A tryptophan on a strand, surrounded by loops rich in aspartate and aromatic residues, was the most distinctive residue of this site on the group-specific protein from Brevibacillus. The binder was a helical miniprotein of 65 residues. All structures and outcomes here were computational, with each effect on binding computed from an interface score rather than measured by experiment.

Target sequence: MDSKSFVTFQDYISHYAIDMDYLKKGCERPDDWDKDFLFVDKWDKFDIQYTNKMYRINRFPTLIQNWDKYNQAEIFYDTDKEIKEQQDYLELERKFLNVFRNLWTCSRTFVESSISYKDIFPEDIDQNKLKELQEKLFESIMEVSELKDLEFLLKLNLRDYISTCLYFVDLNLIIWPGDFACPTYLTDQSNREFLEKICNVEGVYLCPLDS

Starting binder: MDKNEVFKKFRETKRSHNLEAMLDFLDFLDELIEKSDDEDFKDYVRYIKKLMILEVRRFIKFKPR

A model of the two together, with the target as the first chain:
């Protein structure tokens, strides 16, 4: 009997891959739009094959029943304000960053990002780091071996400057951070309680999409 | 309309959590690309379009029940 093993991250993604043929209305796409994110090309295969493994890492412990009410309570980064004027946002951002930092310490971590396609960034970020990451992530998946790279990407992601997708391969966990309702795909349910504990320690919640 | 205004509209549309608004915004971005002679601006709008497509895909997967 052969044990499943993954020699590379690409083997892992290919094993769980789903064809993302789903956006039928309202837009014309360039032929190569979906090639920029391996996860985007594969997400529907994961969803079809693993429908009960979808979660949201969320600031609220309950299902979102009414987007109008959720939107009124949601906290967003405001590019028109100074950082020090947004303490409620920064407190929430710190909670999510701590979740990702803890997960990063527990797993080899890979990232895809739109950072290479973005021209507008905050003026006060490290420009050398930006250029370095833009080169490494151009049409490519990068292993995140340094905490400062994780934090740089996640801060830009949570502040809506870029999109990222994080692959915690030793936890069979994929997280697509965005606003503070982060889609999460967990193929190995034995890690659910661990992930939930990591979230709860920081005051955020792992919510199943099906309930 | 400049890059900052496009970005602000992207964030408002994303935050609406309204699929029809998101799809309408994609059409709007296509019009901006078609009407502009500024290659730098068009590249930026194409980037925002990519981000919105990713948000539409994310929204569809994680819609409330």
């Amino acid at each position: 009997m052969d044990s499943k093993s993954f020699v590379t991250f690409q083997d892992y993604i290919s094993h769980y891959a789903i064809d993302m043929d789903y956006l039928k209305k309202g837009c014309e796409r360039p032929d190569d739009w979906d090639k920029d994110f391996l996860f985007v090309d594969k997400w529907d295969k994961f969803d079809i094959q693993y429908t009960n493994k979808m979660y949201r890492i969320n600031r609220f412990p309950t299902l979102i029943q009414n987007w109008d009410k959720y939107n009124q309570a949601e906290i967003f980064y405001d590019t028109d304000k100074e950082i020090k004027e947004q303490q409620d946002y920064l407190e929430l951002e710190r909670k999510f960053l701590n979740v990702f930092r803890n997960l990063w310490t527990c797993s080899r971590t890979f990232v895809e990002s739109s950072i290479s396609y973005k021209d507008i960034f905050p003026e006060d970020i490290d420009q050398n780091k930006l250029k370095e990451l833009q080169e490494k992530l151009f049409e490519s998946i990068m292993e995140v071996s340094e905490l400062k790279d994780l934090e740089f990407l996640l801060k830009l992601n949570l502040r809506d400057y870029i999109s990222t997708c994080l692959y915690f391969v030793d936890l069979n966990l994929i997280i697509w951070p965005g606003d503070f309702a982060c889609p999460t795909y967990l193929t190995d349910q034995s890690n659910r309680e661990f992930l939930e504990k990591i979230c709860n320690v920081e005051g955020v919640y792992l919510c199943p999409l099906d309930s | 309309m400049d890059k900052n205004e496009v970005f602000k509209k992207f964030r408002e549309t994303k935050r609406s959590h309204n699929l029809e608004a998101m799809l309408d915004f994609l059409d709007f971005l296509d019009e901006l690309i078609e009407k502009s002679d500024d290659e730098d601006f068009k590249d930026y709008v194409r980037y925002i379009k990519k981000l919105m497509i990713l948000e539409v895909r994310r929204f569809i997967k994680f819609k409330p029940r």

The starting design could not be placed on the target with confidence. It served as the first template, meaning the best design so far, from which each variant was made and against which it was judged.

## Variant 1: positions 14 and 54

Lys14Ser + Leu54Ala ranked lower than the template. The changes shortened side chains in the binder's first and third helices. Neither design had a reliable pose, so no contact could explain the drop.

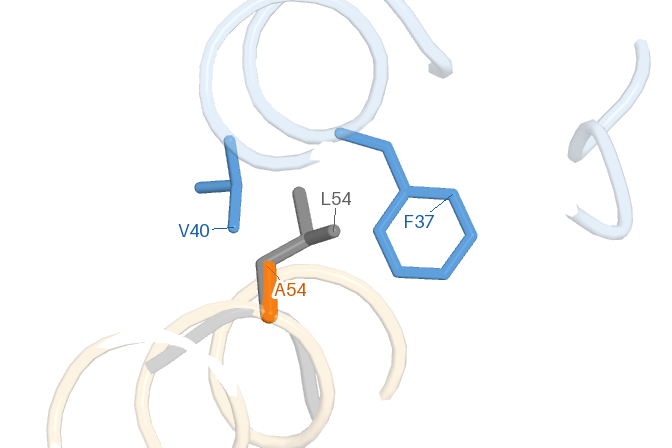
Leu54Ala near target Phe37 and Val40, with the old binder overlaid on the new pose, the old side chain in gray, the new in orange and target residues in blue. Throughout, dashed lines are the polar contacts of just the one model drawn; the text counts only contacts that most of the models share.

## Variant 2: positions 53 and 58

Ile53Thr + Arg58Met was predicted to be neutral. The third helix gained a hydroxyl and lost a positive charge, but its placement remained uncertain, and the template was kept.

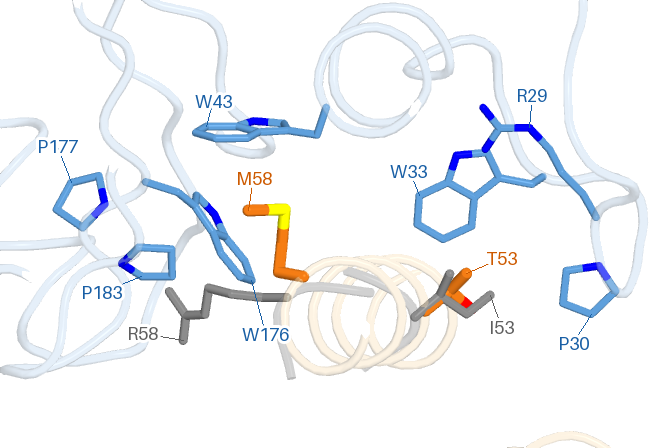
Ile53Thr and Arg58Met, with target residues including Trp33, Trp43, Trp176 and Pro183.

## Variant 3: positions 27 and 47

With Asp27Arg + Tyr47Trp, the ranking stayed about level. Reversing a charge in the second helix and enlarging an aromatic ring in the third produced no dependable binding mode.

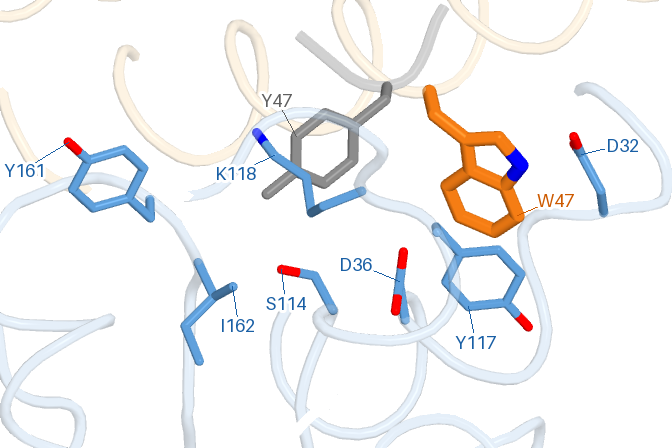
Tyr47Trp among target residues including Ser114, Tyr117, Lys118 and Tyr161.

## Variant 4: positions 3 and 7

Lys3Tyr + Phe7Tyr was comparable to the template by the score. Tyrosine can both pack and form hydrogen bonds, but adding it at these first-helix positions left the pose unresolved.

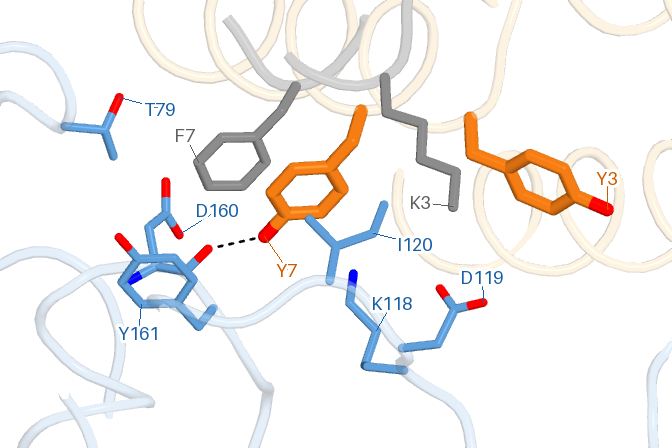
Lys3Tyr and Phe7Tyr, with target residues including Thr79, Ile120, Asp160 and Tyr161.

## Variant 5: positions 16 and 56

Ser16Leu + Val56Ile made little predicted difference. Both changes added nonpolar bulk, in the first and third helices respectively. The pose was still too uncertain to interpret, and the starting design remained the template.

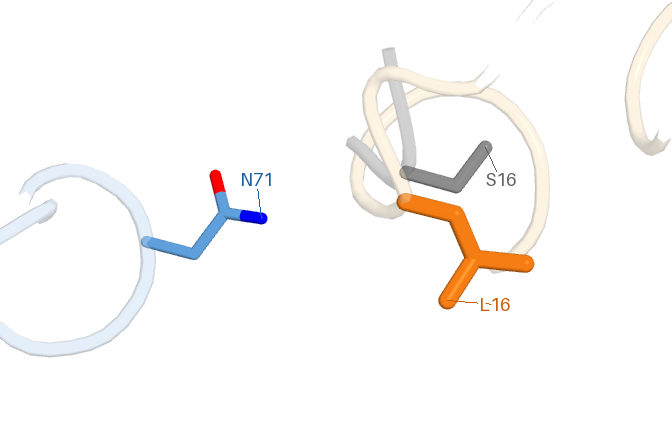
Ser16Leu beside target Asn71.

## Variant 6: position 11

Arg11Gln was predicted to strengthen binding greatly and became the template. The binder now had a confident pose, in which Gln11, on the first helix, lay against the target's loop residue Asp160 and formed a hydrogen bond with it.

Arginine might have seemed the natural partner for an aspartate. However, the binder's Lys14 and Arg15 also paired with Asp160, so a shorter, neutral amide may have fitted better than a further cation. Without a trustworthy earlier pose, this remained an inference.

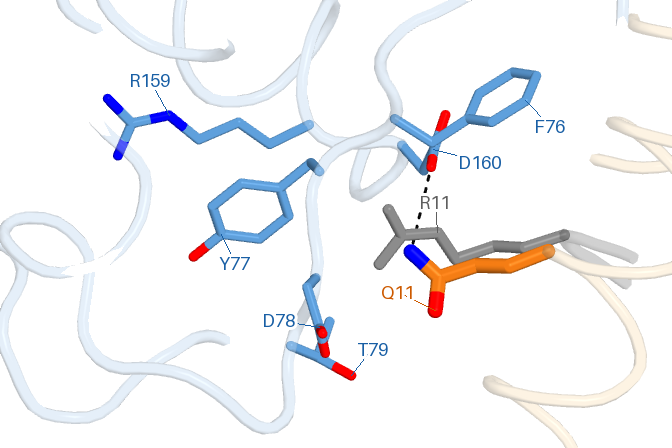
Arg11Gln, with target residues including Tyr77, Thr79, Arg159 and Asp160.

## Variant 7: position 58

Arg58Met, this time alone, was inferior by the score. From the third helix, Arg58 had packed against target Trp176, Gly178 and Pro183, made a salt bridge with Asp179 and donated a hydrogen bond to the backbone of Ala181. Methionine kept only the packing on Trp176 and Pro183, and the binder's Gln11 also lost its hydrogen bond. Arginine probably suited this spot because it combines a nonpolar stem with a charged tip. The change had seemed harmless in variant 2, perhaps because there was no settled interface to disturb.

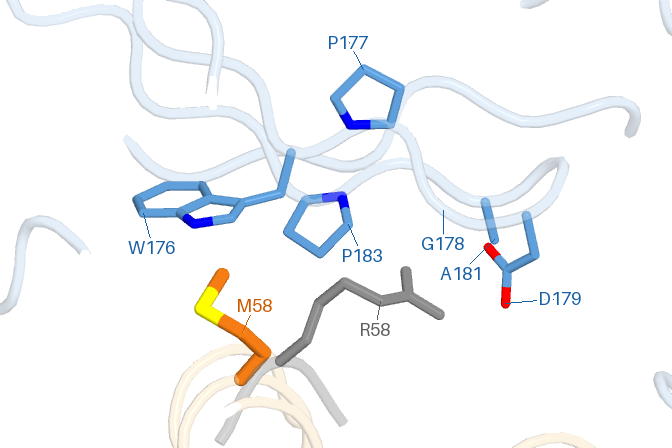
Arg58Met beside target Trp176, Gly178, Asp179, Ala181 and Pro183.

## Variant 8: positions 11 and 54

Gln11Asn + Leu54Asp ranked far lower, and the pose became unreliable again. In the template, Leu54 of the third helix had rested against target Phe37, Val40, Ser163 and Trp176. Burying a carboxylate in such a largely nonpolar patch would be costly, while asparagine may have been too short to reproduce the bond from Gln11 to target Asp160. Either change could have been responsible.

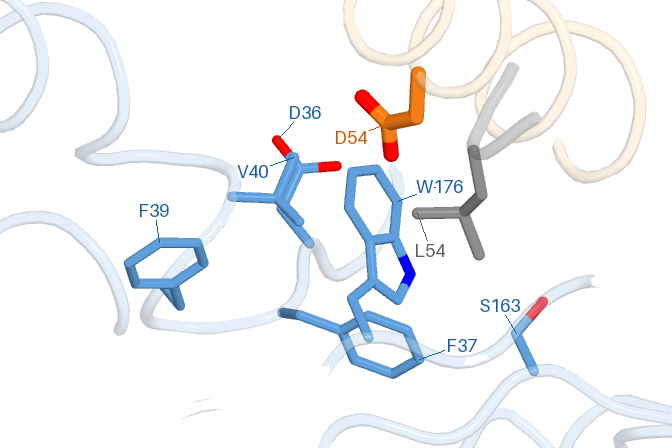
Leu54Asp among target residues including Phe37, Val40, Ser163 and Trp176.

## Variant 9: positions 51 and 65

Leu51Tyr + Arg65Asn was expected to be a weaker binder. Leu51, in the third helix, had packed on target Ile162. Tyrosine instead met Ser114, Tyr117 and Lys118, making hydrogen bonds to the backbone of the first two. At the binder's tail, Arg65 had formed a salt bridge with target Asp47, whereas asparagine found no lasting partner. The binder's Phe7 also left target Thr79 and Asp160, and Gln11 lost its hydrogen bond. The new contacts apparently did not repay these losses.

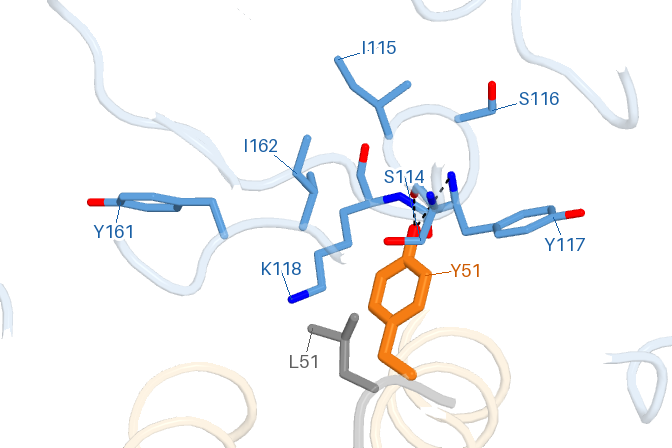
Leu51Tyr, with target residues including Ser114, Tyr117, Lys118 and Ile162.

## Variant 10: positions 59 and 61

Phe59Thr + Lys61Leu was predicted to be beneficial, and both third-helix changes were carried forward. Lys61 had formed salt bridges with target Asp44 and Asp47 while touching Trp43 and Pro183. Leucine gave up the charge pairs and nestled among target Phe39, Trp43, Met54, Trp176 and Pro183. Thr59 made no stable contact where phenylalanine had touched target Trp67, and the binder's Arg57 gained a salt bridge with target Asp36. Filling the nonpolar pocket with leucine was a plausible source of the gain, although neither change was tested alone.

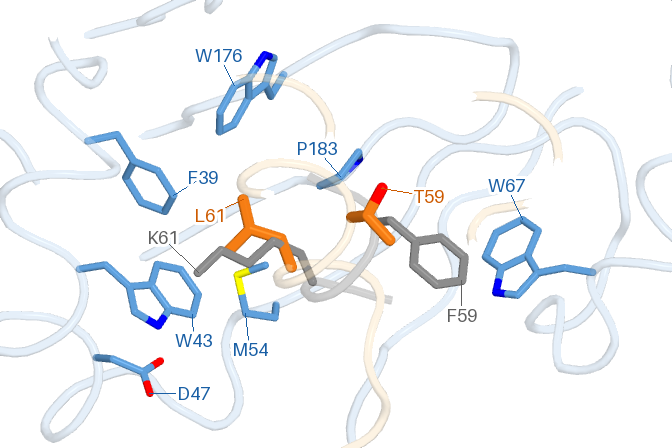
Phe59Thr and Lys61Leu, with target residues including Phe39, Trp43, Met54, Trp67 and Trp176.

## Variant 11: positions 11 and 57

For Gln11Asn + Arg57Asn, the prediction was much weaker binding. Asn11 still touched target Asp160 but no longer made the hydrogen bond. Arg57, in the third helix, had lain along target Trp33, Val40 and Trp176 and paired with Asp36, whereas asparagine reached only Val40. The binder shifted, and its Arg58 and Arg65 lost their salt bridges. Both replacements seemed too short for their partners, but their effects could not be separated.

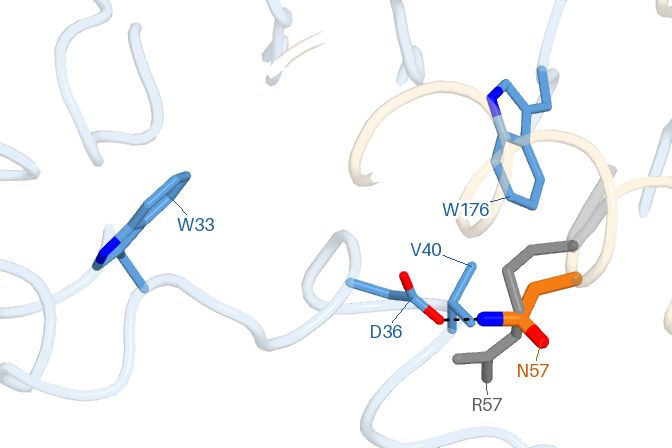
Arg57Asn, with target Trp33, Asp36, Val40 and Trp176.

## Variant 12: positions 15 and 16

Arg15Lys + Ser16Leu was predicted to be strongly deleterious. Near the end of the first helix, Arg15 had packed on target Phe76, paired with Asp160 and formed a hydrogen bond to the backbone of Tyr77, while its own backbone bonded to Asn71. Lysine retained only the Phe76 contact. Position 16 merely grazed the target with either side chain. The likelier cause was therefore the loss of arginine's guanidinium group, which can serve several partners at once.

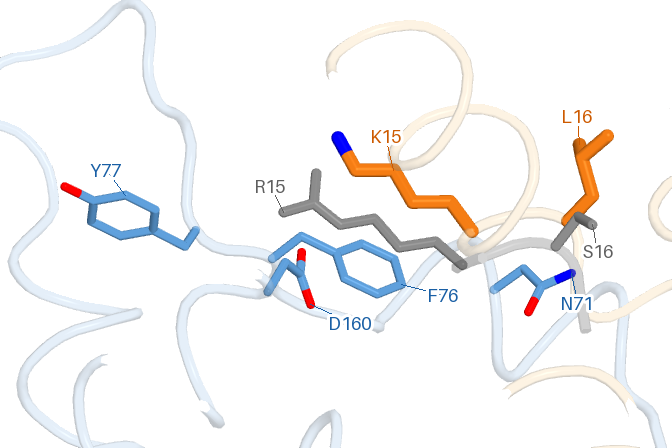
Arg15Lys and Ser16Leu, with target Asn71, Phe76, Tyr77 and Asp160.

## Variant 13: positions 50 and 57

Lys50Leu + Arg57Lys was superior by the score and became the template. Lys50, in the third helix, had paired with target Asp34 and touched Tyr117. Leucine gave up that salt bridge and packed against Trp33 and Tyr117. Lys57 lost arginine's contact with Trp33 but, unlike the earlier asparagine, kept the Asp36 salt bridge and the packing on Val40 and Trp176. Elsewhere, the binder's Asp43 paired with target Lys118, and its Tyr47 made a hydrogen bond to target Ser114. The pair may have worked by covering aromatic surface with leucine while preserving a long cation nearby.

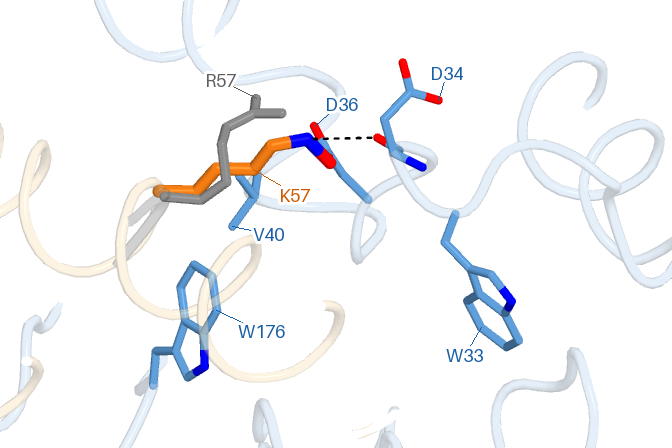
Arg57Lys, with target Trp33, Asp34, Asp36, Val40 and Trp176.

## Variant 14: position 58

Arg58Tyr ranked much lower. Tyrosine preserved the packing on target Trp176 and Pro183 and made hydrogen bonds to Asp179 and the Ala181 backbone. Like methionine, however, it lacked the salt bridge and the Gly178 contact, suggesting that hydrogen bonding could not stand in for arginine's charge and shape. The rigid ring may also have disturbed the wider fit, since the binder's Arg15, Tyr47 and Leu54 each lost contacts.

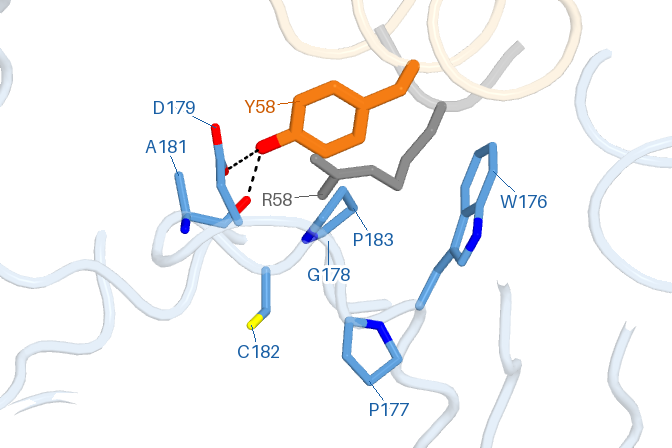
Arg58Tyr beside target Trp176, Gly178, Asp179, Ala181 and Pro183.

## Variant 15: positions 14 and 62

Lys14Ser + Phe62Ile was expected to be a far weaker binder. Serine made no persistent contact where Lys14 had paired with target Asp160. At the end of the third helix, isoleucine kept the packing of Phe62 on target Arg56, Ala181 and Pro183 but did not reach Trp67. The pose moved, and the binder's Phe7 and Gln11 lost interactions with Asp160. Both changes may have contributed, and neither was kept.

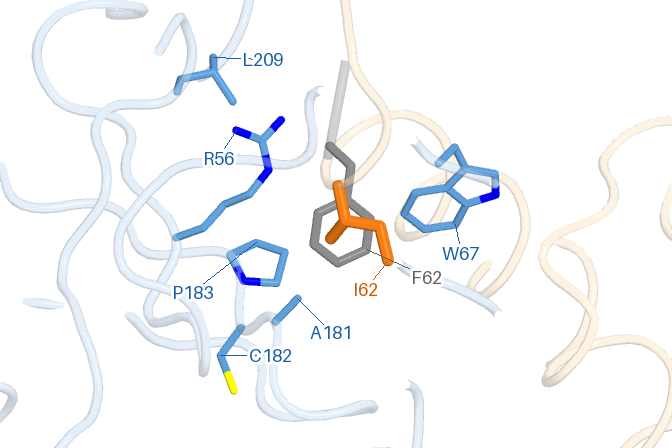
Phe62Ile, with target residues including Arg56, Trp67, Ala181 and Pro183.

## What the target wanted

The best design overall was variant 13, which carried Arg11Gln + Lys50Leu + Arg57Lys + Phe59Thr + Lys61Leu. It had a confidently predicted interface and ranked far above the start.

Final binder: MDKNEVFKKFQETKRSHNLEAMLDFLDFLDELIEKSDDEDFKDYVRYIKLLMILEVKRTILFKPR

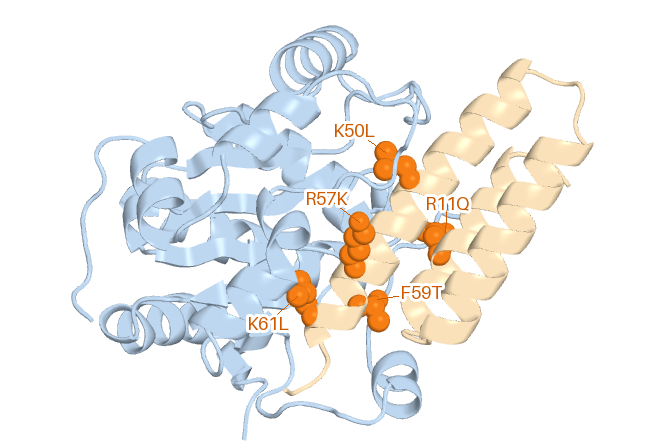
The final complex, with the target in pale blue, the binder in pale orange and side chains that differ from the start as orange spheres.

On the binder's first helix, the predictions favored polar side chains gathered around target Asp160: glutamine at 11, lysine at 14 and arginine at 15, with Phe7 packed alongside. Glutamine at 11 had the clearest support, having produced a large predicted gain on its own.

On the third helix, they favored leucines at 50, 51, 54 and 61 against nonpolar target residues, notably Trp33, Ile162, Phe37, Trp43 and Trp176. Aromatic rings completed the packing, with binder Tyr47 by target Tyr117 and binder Phe62 by target Trp67. Long cations suited the acidic borders: lysine or arginine at 57 for target Asp36, arginine at 58 for Asp179, and arginine at 65 for Asp47. Most of these preferences rested on paired changes or modelled contacts alone.

The predictions argued against uncharged replacements for Arg58 and, less directly, against a carboxylate at 54, lysine at 15, asparagine at 11 or 57, and smaller side chains at 14 or 62. They favored trading a salt bridge for leucine where aromatic surface lay within reach, as at 50 and 61, and keeping arginine where one side chain both packed and made several polar links, as at 15 and 58.